Side Chains at the Interface of a Nanobody and a Putative Endonuclease

The target is a putative endonuclease from Algoriphagus, or possibly one domain of it. The binding site spans a helical surface, a neighboring strand and adjoining loop residues.

Target sequence: MAALYVLFSEKLNKYYVGACTNLERRLYEHDIGHSKFTSTGIPWILVYQETFDDLQAAKRRESQIKKMKSRKYIEVLISSVQ

Starting nanobody (VHH) sequence: QVQLVESGGGLVQPGGSLRLSCAASGRLEDIPNVNWVRQPPGKGLEWVSGILIKNNKIVYADSVEGRFTIIRDNDKKMVYLQMTSLKTEDTAVYYCAKDNPVVRLGPGYITSEGQGTQVTVSS

Here is the predicted structure of the unmutated complex.
Amino acid sequence: MAALYVLFSEKLNKYYVGACTNLERRLYEHDIGHSKFTSTGIPWILVYQETFDDLQAAKRRESQIKKMKSRKYIEVLISSVQ
Amino acid sequence: QVQLVESGGGLVQPGGSLRLSCAASGRLEDIPNVNWVRQPPGKGLEWVSGILIKNNKIVYADSVEGRFTIIRDNDKKMVYLQMTSLKTEDTAVYYCAKDNPVVRLGPGYITSEGQGTQVTVSS
Repeated sequence: MAALYVLFSEKLNKYYVGACTNLERRLYEHDIGHSKFTSTGIPWILVYQETFDDLQAAKRRESQIKKMKSRKYIEVLISSVQ
Repeated sequence: QVQLVESGGGLVQPGGSLRLSCAASGRLEDIPNVNWVRQPPGKGLEWVSGILIKNNKIVYADSVEGRFTIIRDNDKKMVYLQMTSLKTEDTAVYYCAKDNPVVRLGPGYITSEGQGTQVTVSS
């Protein structure tokens, strides 16, 4: 199992999009600053996820979202689960 | 599983209008959202607008806000994109697609089932 996930940093007022095979461990790594791309924005809040059978599918979805370069689209995704 | 198929593209002059259709194979209430995305010639996908089905909230990209309008018709299982004040930079293949933001345990979902609909804005 794998996940596409979206984090929000209130400190930076920014979203981070990622993909992983173990979301709980990945969130922990973000919280303790072991990811160089997110260490400056701690704490990060998990605001959205999608689950996939394998990491390759999750990474394709991650790439799709990132290439749109649209904060508004990310907010549509988040609002769809609320 | 609800499938979405877009249609209604065509050739229009700058300043013109065109309405795209997104036909659903099932009830709109069974999906979380409908998004319009487009692919300009030689470029990647660009998100245009979306509607949240549960509360009817509509969001537009800055580049189309004020010119494009989403219209929803549950009875006909349709979502429309009404485009006005069209510009040459709106030329693209347009797709309607849904997301599945709820947790799922299967393969990833396809955001569009159609071949796209070509919109060409040219003098």

All structures and outcomes here come from computational assessment of the interface, and none was measured in an experiment. Numbering is sequential along each chain and follows no antibody scheme.

At the start, binder W47, V59, Y60, D62 and E65 surround target K72. Binder L52 rests against target S79 and S80, while D99 and P101, in the long CDR3 loop, reach target residues including R61, Y73 and Y48. Each design is compared with the parent, meaning the best design so far.

Problem 1. What does V103I do in the binder's CDR3?

Solution. V103I leaves predicted affinity about the same, so the parent stays. Valine has no steady target contact, and the slightly larger isoleucine only grazes target T51. Elsewhere, binder K54 loses its hydrogen bond to the backbone of target S79.

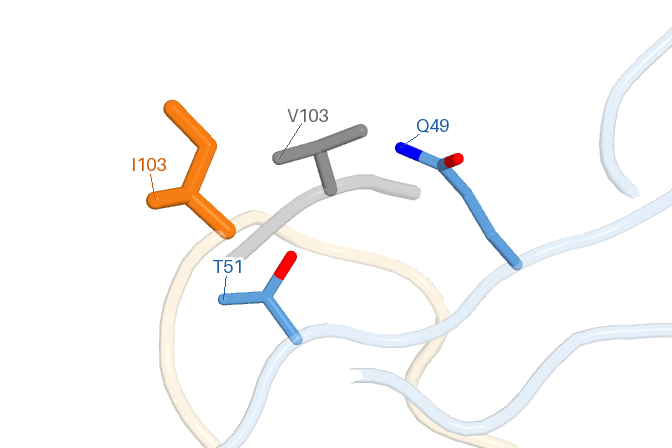
V103I near target Q49 and T51, with the old side chain gray, the new one orange and target residues blue. Each close-up shows one of several predicted models, with close polar atoms joined by dashes; the text counts only contacts that most of the models share.

Problem 2. How does the binder fare with the aromatic mutation T111Y?

Solution. T111Y ties with the parent in silico and is not kept. Neither threonine nor tyrosine engages the target steadily. Binder I110 comes to rest against target Q64, and binder K54 loses its bond to target S79, with no net benefit.

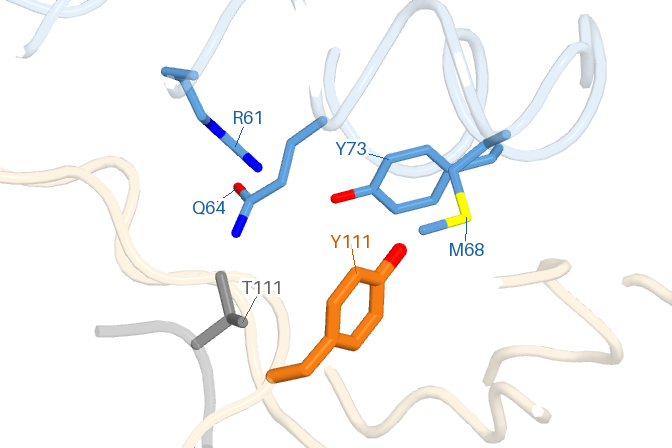
T111Y with target R61, Q64, M68 and Y73.

Problem 3. Does P107N, which puts an amide in the loop, change predicted affinity?

Solution. P107N makes no appreciable difference, and the parent stands. Proline brushes target D53, whereas asparagine forms a hydrogen bond to target R60. The bond from binder K54 to target S79 is again lost. A new hydrogen bond need not improve a design, perhaps because its partners must give up bonds to water.

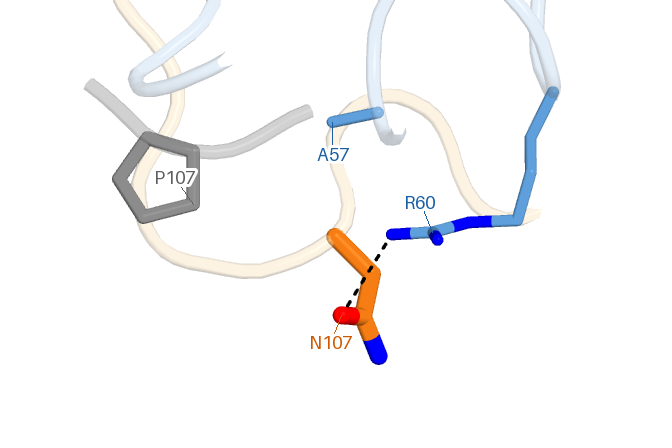
P107N with target A57 and R60, the old binder laid onto the new pose.

Problem 4. What follows when Y109G removes an aromatic side chain?

Solution. Predicted affinity is higher with Y109G, and this design becomes the parent. Tyrosine has no stable contact, and glycine makes only glancing contact with target R61 and Q64. Such light touches hardly explain the gain. Less bulk or a freer backbone may let the loop settle against the target.

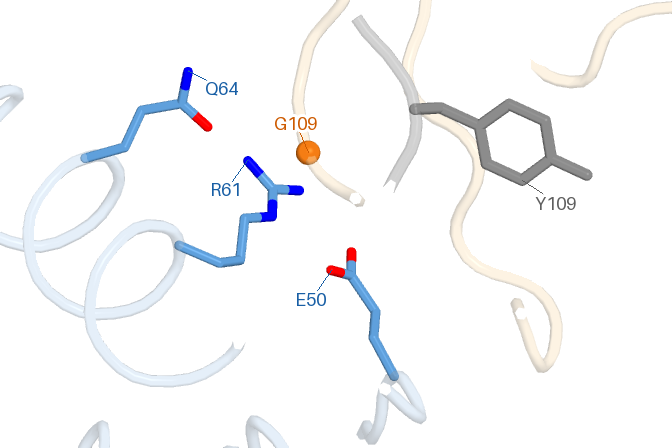
Y109G with target E50, R61 and Q64, the old binder superimposed on the new pose.

Problem 5. How does K54L, a trade of charge for hydrocarbon, compare with the parent?

Solution. K54L underperforms in silico and is dropped. In the parent, lysine donates a hydrogen bond to the backbone of target Q82, at the end of the chain. A leucine side chain cannot do this, which may account for the decline, although the mutant complex cannot be modelled with confidence.

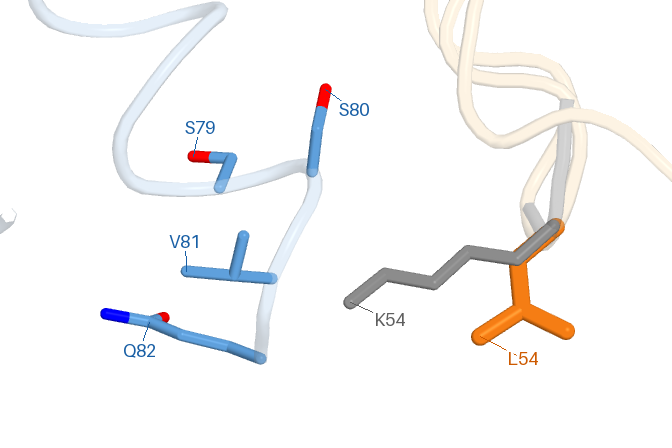
K54L beside target S79, S80, V81 and Q82.

Problem 6. One position along, what is the effect of N55T?

Solution. N55T is expected neither to help nor to hurt, so asparagine remains. Neither of these small polar residues has a lasting contact with the target, which fits the unchanged result.

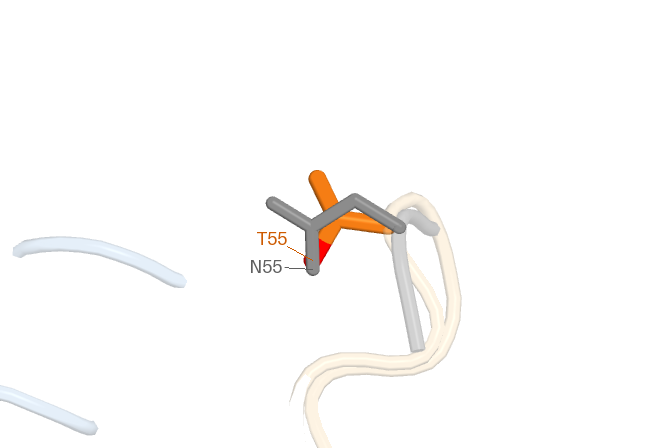
N55T, with no target residue close enough to be drawn.

Problem 7. What happens when L105G strips a side chain from CDR3?

Solution. L105G is level with the parent by the score and is not carried forward. Leucine holds no steady contact in this comparison, and glycine barely reaches target D53. There seems to be little packing here to lose.

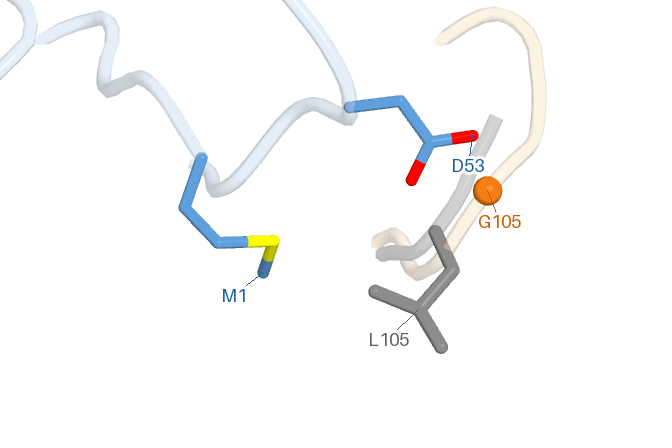
L105G near target M1 and D53.

Problem 8. How do N35Y, L52Y and I110V perform together?

Solution. Predicted affinity is far lower with this trio, and the parent is retained. In the parent, binder N35 lightly touches target Y73 and V76, binder L52 lies against target S79 and S80, and binder I110 meets target Q64. No reliable pose emerges for the mutant. The tyrosines may crowd the helical surface and valine may shorten a useful reach, but no single mutation can be blamed.

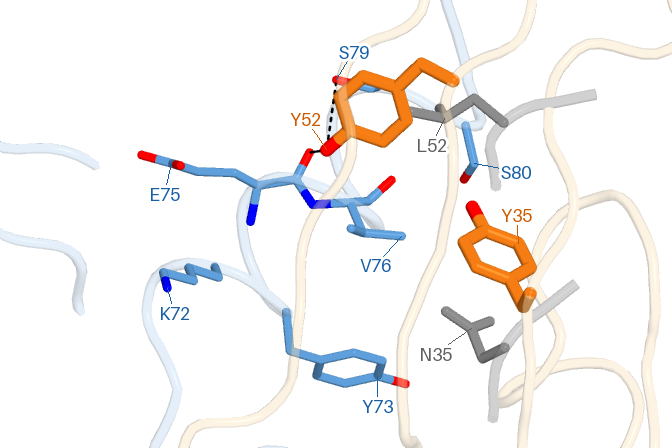
L52Y and N35Y with target K72, Y73, E75, V76, S79 and S80.

Problem 9. What does D99P do near the start of CDR3?

Solution. D99P is expected to hurt greatly and is rejected. Aspartate forms a salt bridge with target R61, hydrogen-bonds to target Y73, and sits against both that ring and target L77. Proline offers neither charge nor side-chain hydrogen bonding, and it restricts the backbone. Losing the polar network is a likely cause, though the mutant's placement is uncertain.

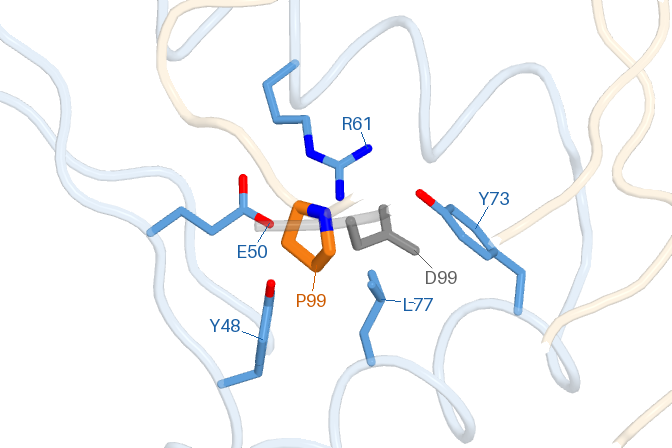
D99P among target Y48, E50, R61, Y73 and L77.

Problem 10. Where does a design with N35M, R104S and I110Q rank?

Solution. This combination is inferior by the score, so none of it is kept. In the parent, binder N35 skims target Y73 and V76, binder R104 skims target T51, and binder I110 leans on target Q64. The mutant model is too uncertain to assign new contacts. Added bulk at 35, lost charge at 104 or polarity at 110 could each contribute.

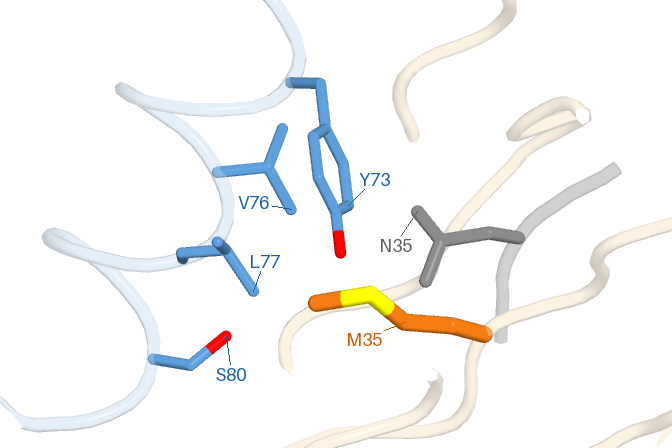
N35M with target Y73, V76, L77 and S80.

Problem 11. What comes of placing a larger side chain in the loop with N100Y?

Solution. N100Y underperforms by a wide margin in silico, and asparagine stays. Asparagine only brushes target E50, and the tyrosine design has no trustworthy pose, so the contacts do not explain a loss this large. One possibility is that N100 supports the loop shape that positions its neighbors D99 and P101.

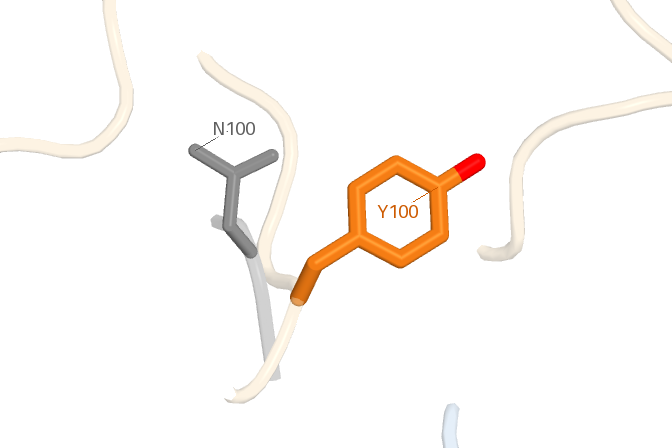
N100Y, with no target residue near enough to appear.

Problem 12. How does I110M, from a branched to an unbranched side chain, affect the design?

Solution. I110M outperforms the parent in silico and is carried forward alongside Y109G. Isoleucine lies against the polar target Q64, while methionine nestles against target M68 and Y73. Its longer, flexible chain probably suits this patch, since methionine packs well with nonpolar groups and aromatic rings.

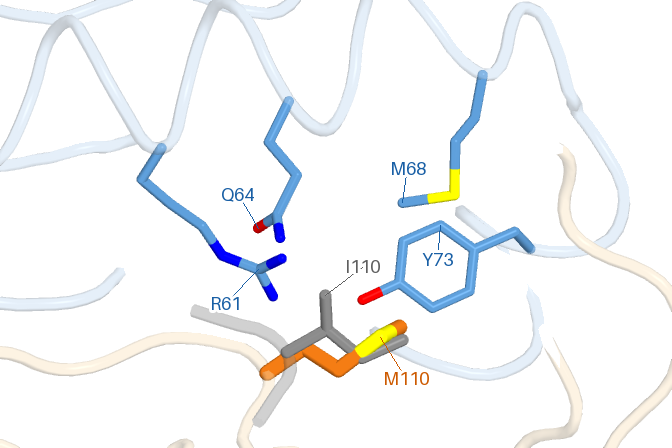
I110M with target R61, Q64, M68 and Y73.

Problem 13. What does an aromatic ring do in L105F?

Solution. With L105F, predicted affinity is essentially unchanged, and the parent stays. Leucine in the current parent grazes target M1 and D53, and phenylalanine makes fuller contact with M1. Packing against a chain end, which is often mobile, may be worth little.

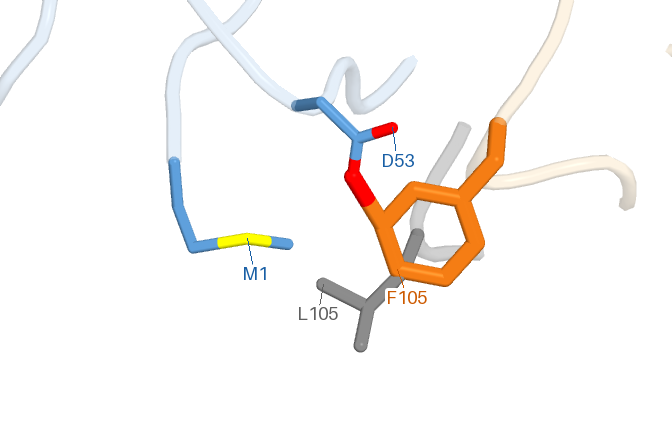
L105F with target M1 and D53, the old binder overlaid on the new pose.

Problem 14. Does L52I, an exchange between isomers, alter the ranking?

Solution. L52I is superior by the score and joins the parent. Leucine contacts target V76, S79 and S80. Isoleucine keeps V76 and S79, while binder N33 now packs against S80. Branching closer to the backbone may let the two binder residues share this helical surface more snugly.

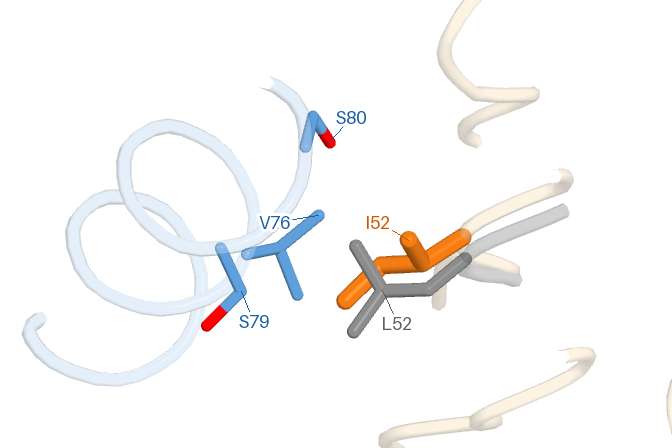
L52I beside target V76, S79 and S80.

Problem 15. What is the result of making the loop more polar with V102N?

Solution. V102N matches the parent in silico and is not adopted. Neither valine nor asparagine keeps a steady contact with the target, so polarity here appears to matter little.

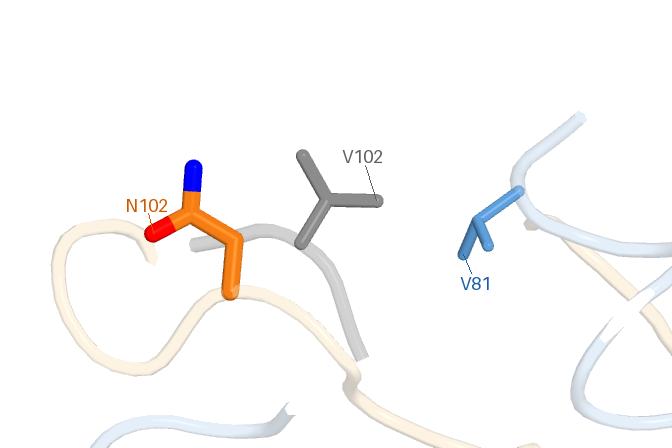
V102N near target V81.

Problem 16. How does the binder respond to V102N, L105G and P107Q in combination?

Solution. Together these mutations are expected to help, and all three are kept. Binder N102 just reaches target V81, where valine had no steady contact. Binder G105 retains leucine's light touch on target D53 but not on M1. Binder P107 only skims target F52 and R60, whereas Q107 lies against F52 and hydrogen-bonds to D53. Binder G108 also gains a backbone-to-backbone hydrogen bond with target T51, while binder N33 loses its packing on target S80.

V102N and L105G are each neutral alone, the latter in an earlier parent, which makes P107Q a plausible contributor. It is never tested alone, however, and the gain may depend on the three reshaping the loop together.

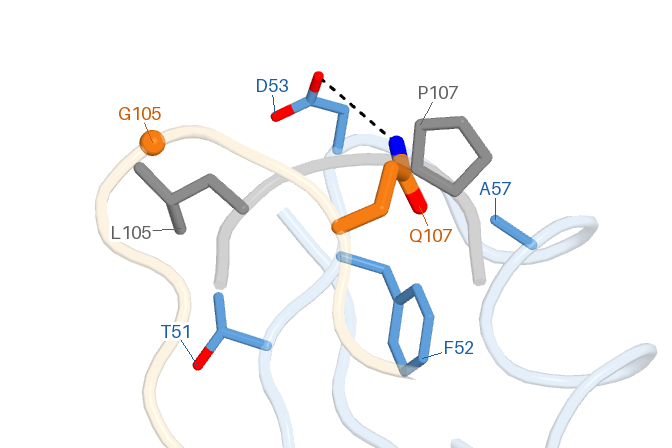
P107Q and L105G with target T51, F52, D53 and A57, the old binder laid onto the new pose.

This last design is the best overall, with far higher predicted affinity than the start and a confidently modelled interface. It carries L52I, V102N, L105G, P107Q, Y109G and I110M.

Final sequence: QVQLVESGGGLVQPGGSLRLSCAASGRLEDIPNVNWVRQPPGKGLEWVSGIIIKNNKIVYADSVEGRFTIIRDNDKKMVYLQMTSLKTEDTAVYYCAKDNPNVRGGQGGMTSEGQGTQVTVSS

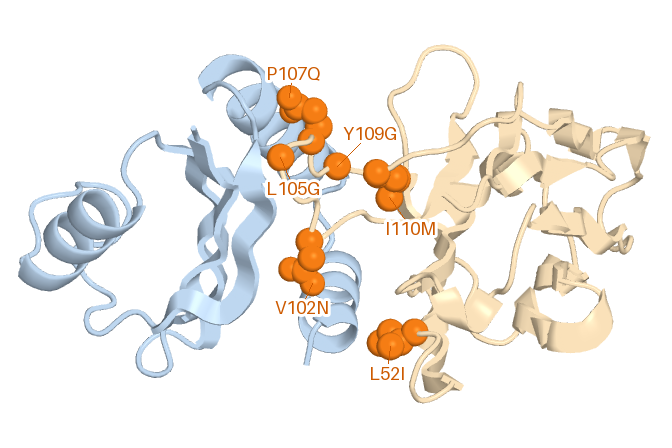
The whole final complex, with the target pale blue, the binder pale orange and the side chains that differ from the start as orange spheres.

On the target's helical surface, the predictions favor nonpolar packing combined with well-placed charges. Binder D99 pairs with target R61 and Y73, and a flexible, nonpolar M110 covers target M68 and Y73. A compact, branched I52 fits target V76 and S79, with binder N33 and K54 hydrogen-bonding to target S80 and the Q82 backbone. Target K72 is held by the binder's acidic D62 and E65, hydrophobic W47 and V59, and Y60 backbone, while binder P101 rests on target Y48 and V81. Those positions and N33 are never varied, so their value is inferred from contacts alone.

Along the strand, the predictions favor a close-lying CDR3, with glycines at 108 and 109 offering backbone hydrogen bonds to target T51 and E50, and glutamine at 107 meeting target F52 and D53. The single mutations tried at binder 55, 102, 103, 105 and 111 change little. The models argue against proline at 99, tyrosine at 100 and leucine at 54, and against both combinations that enlarge N35, although the part that position plays remains unresolved.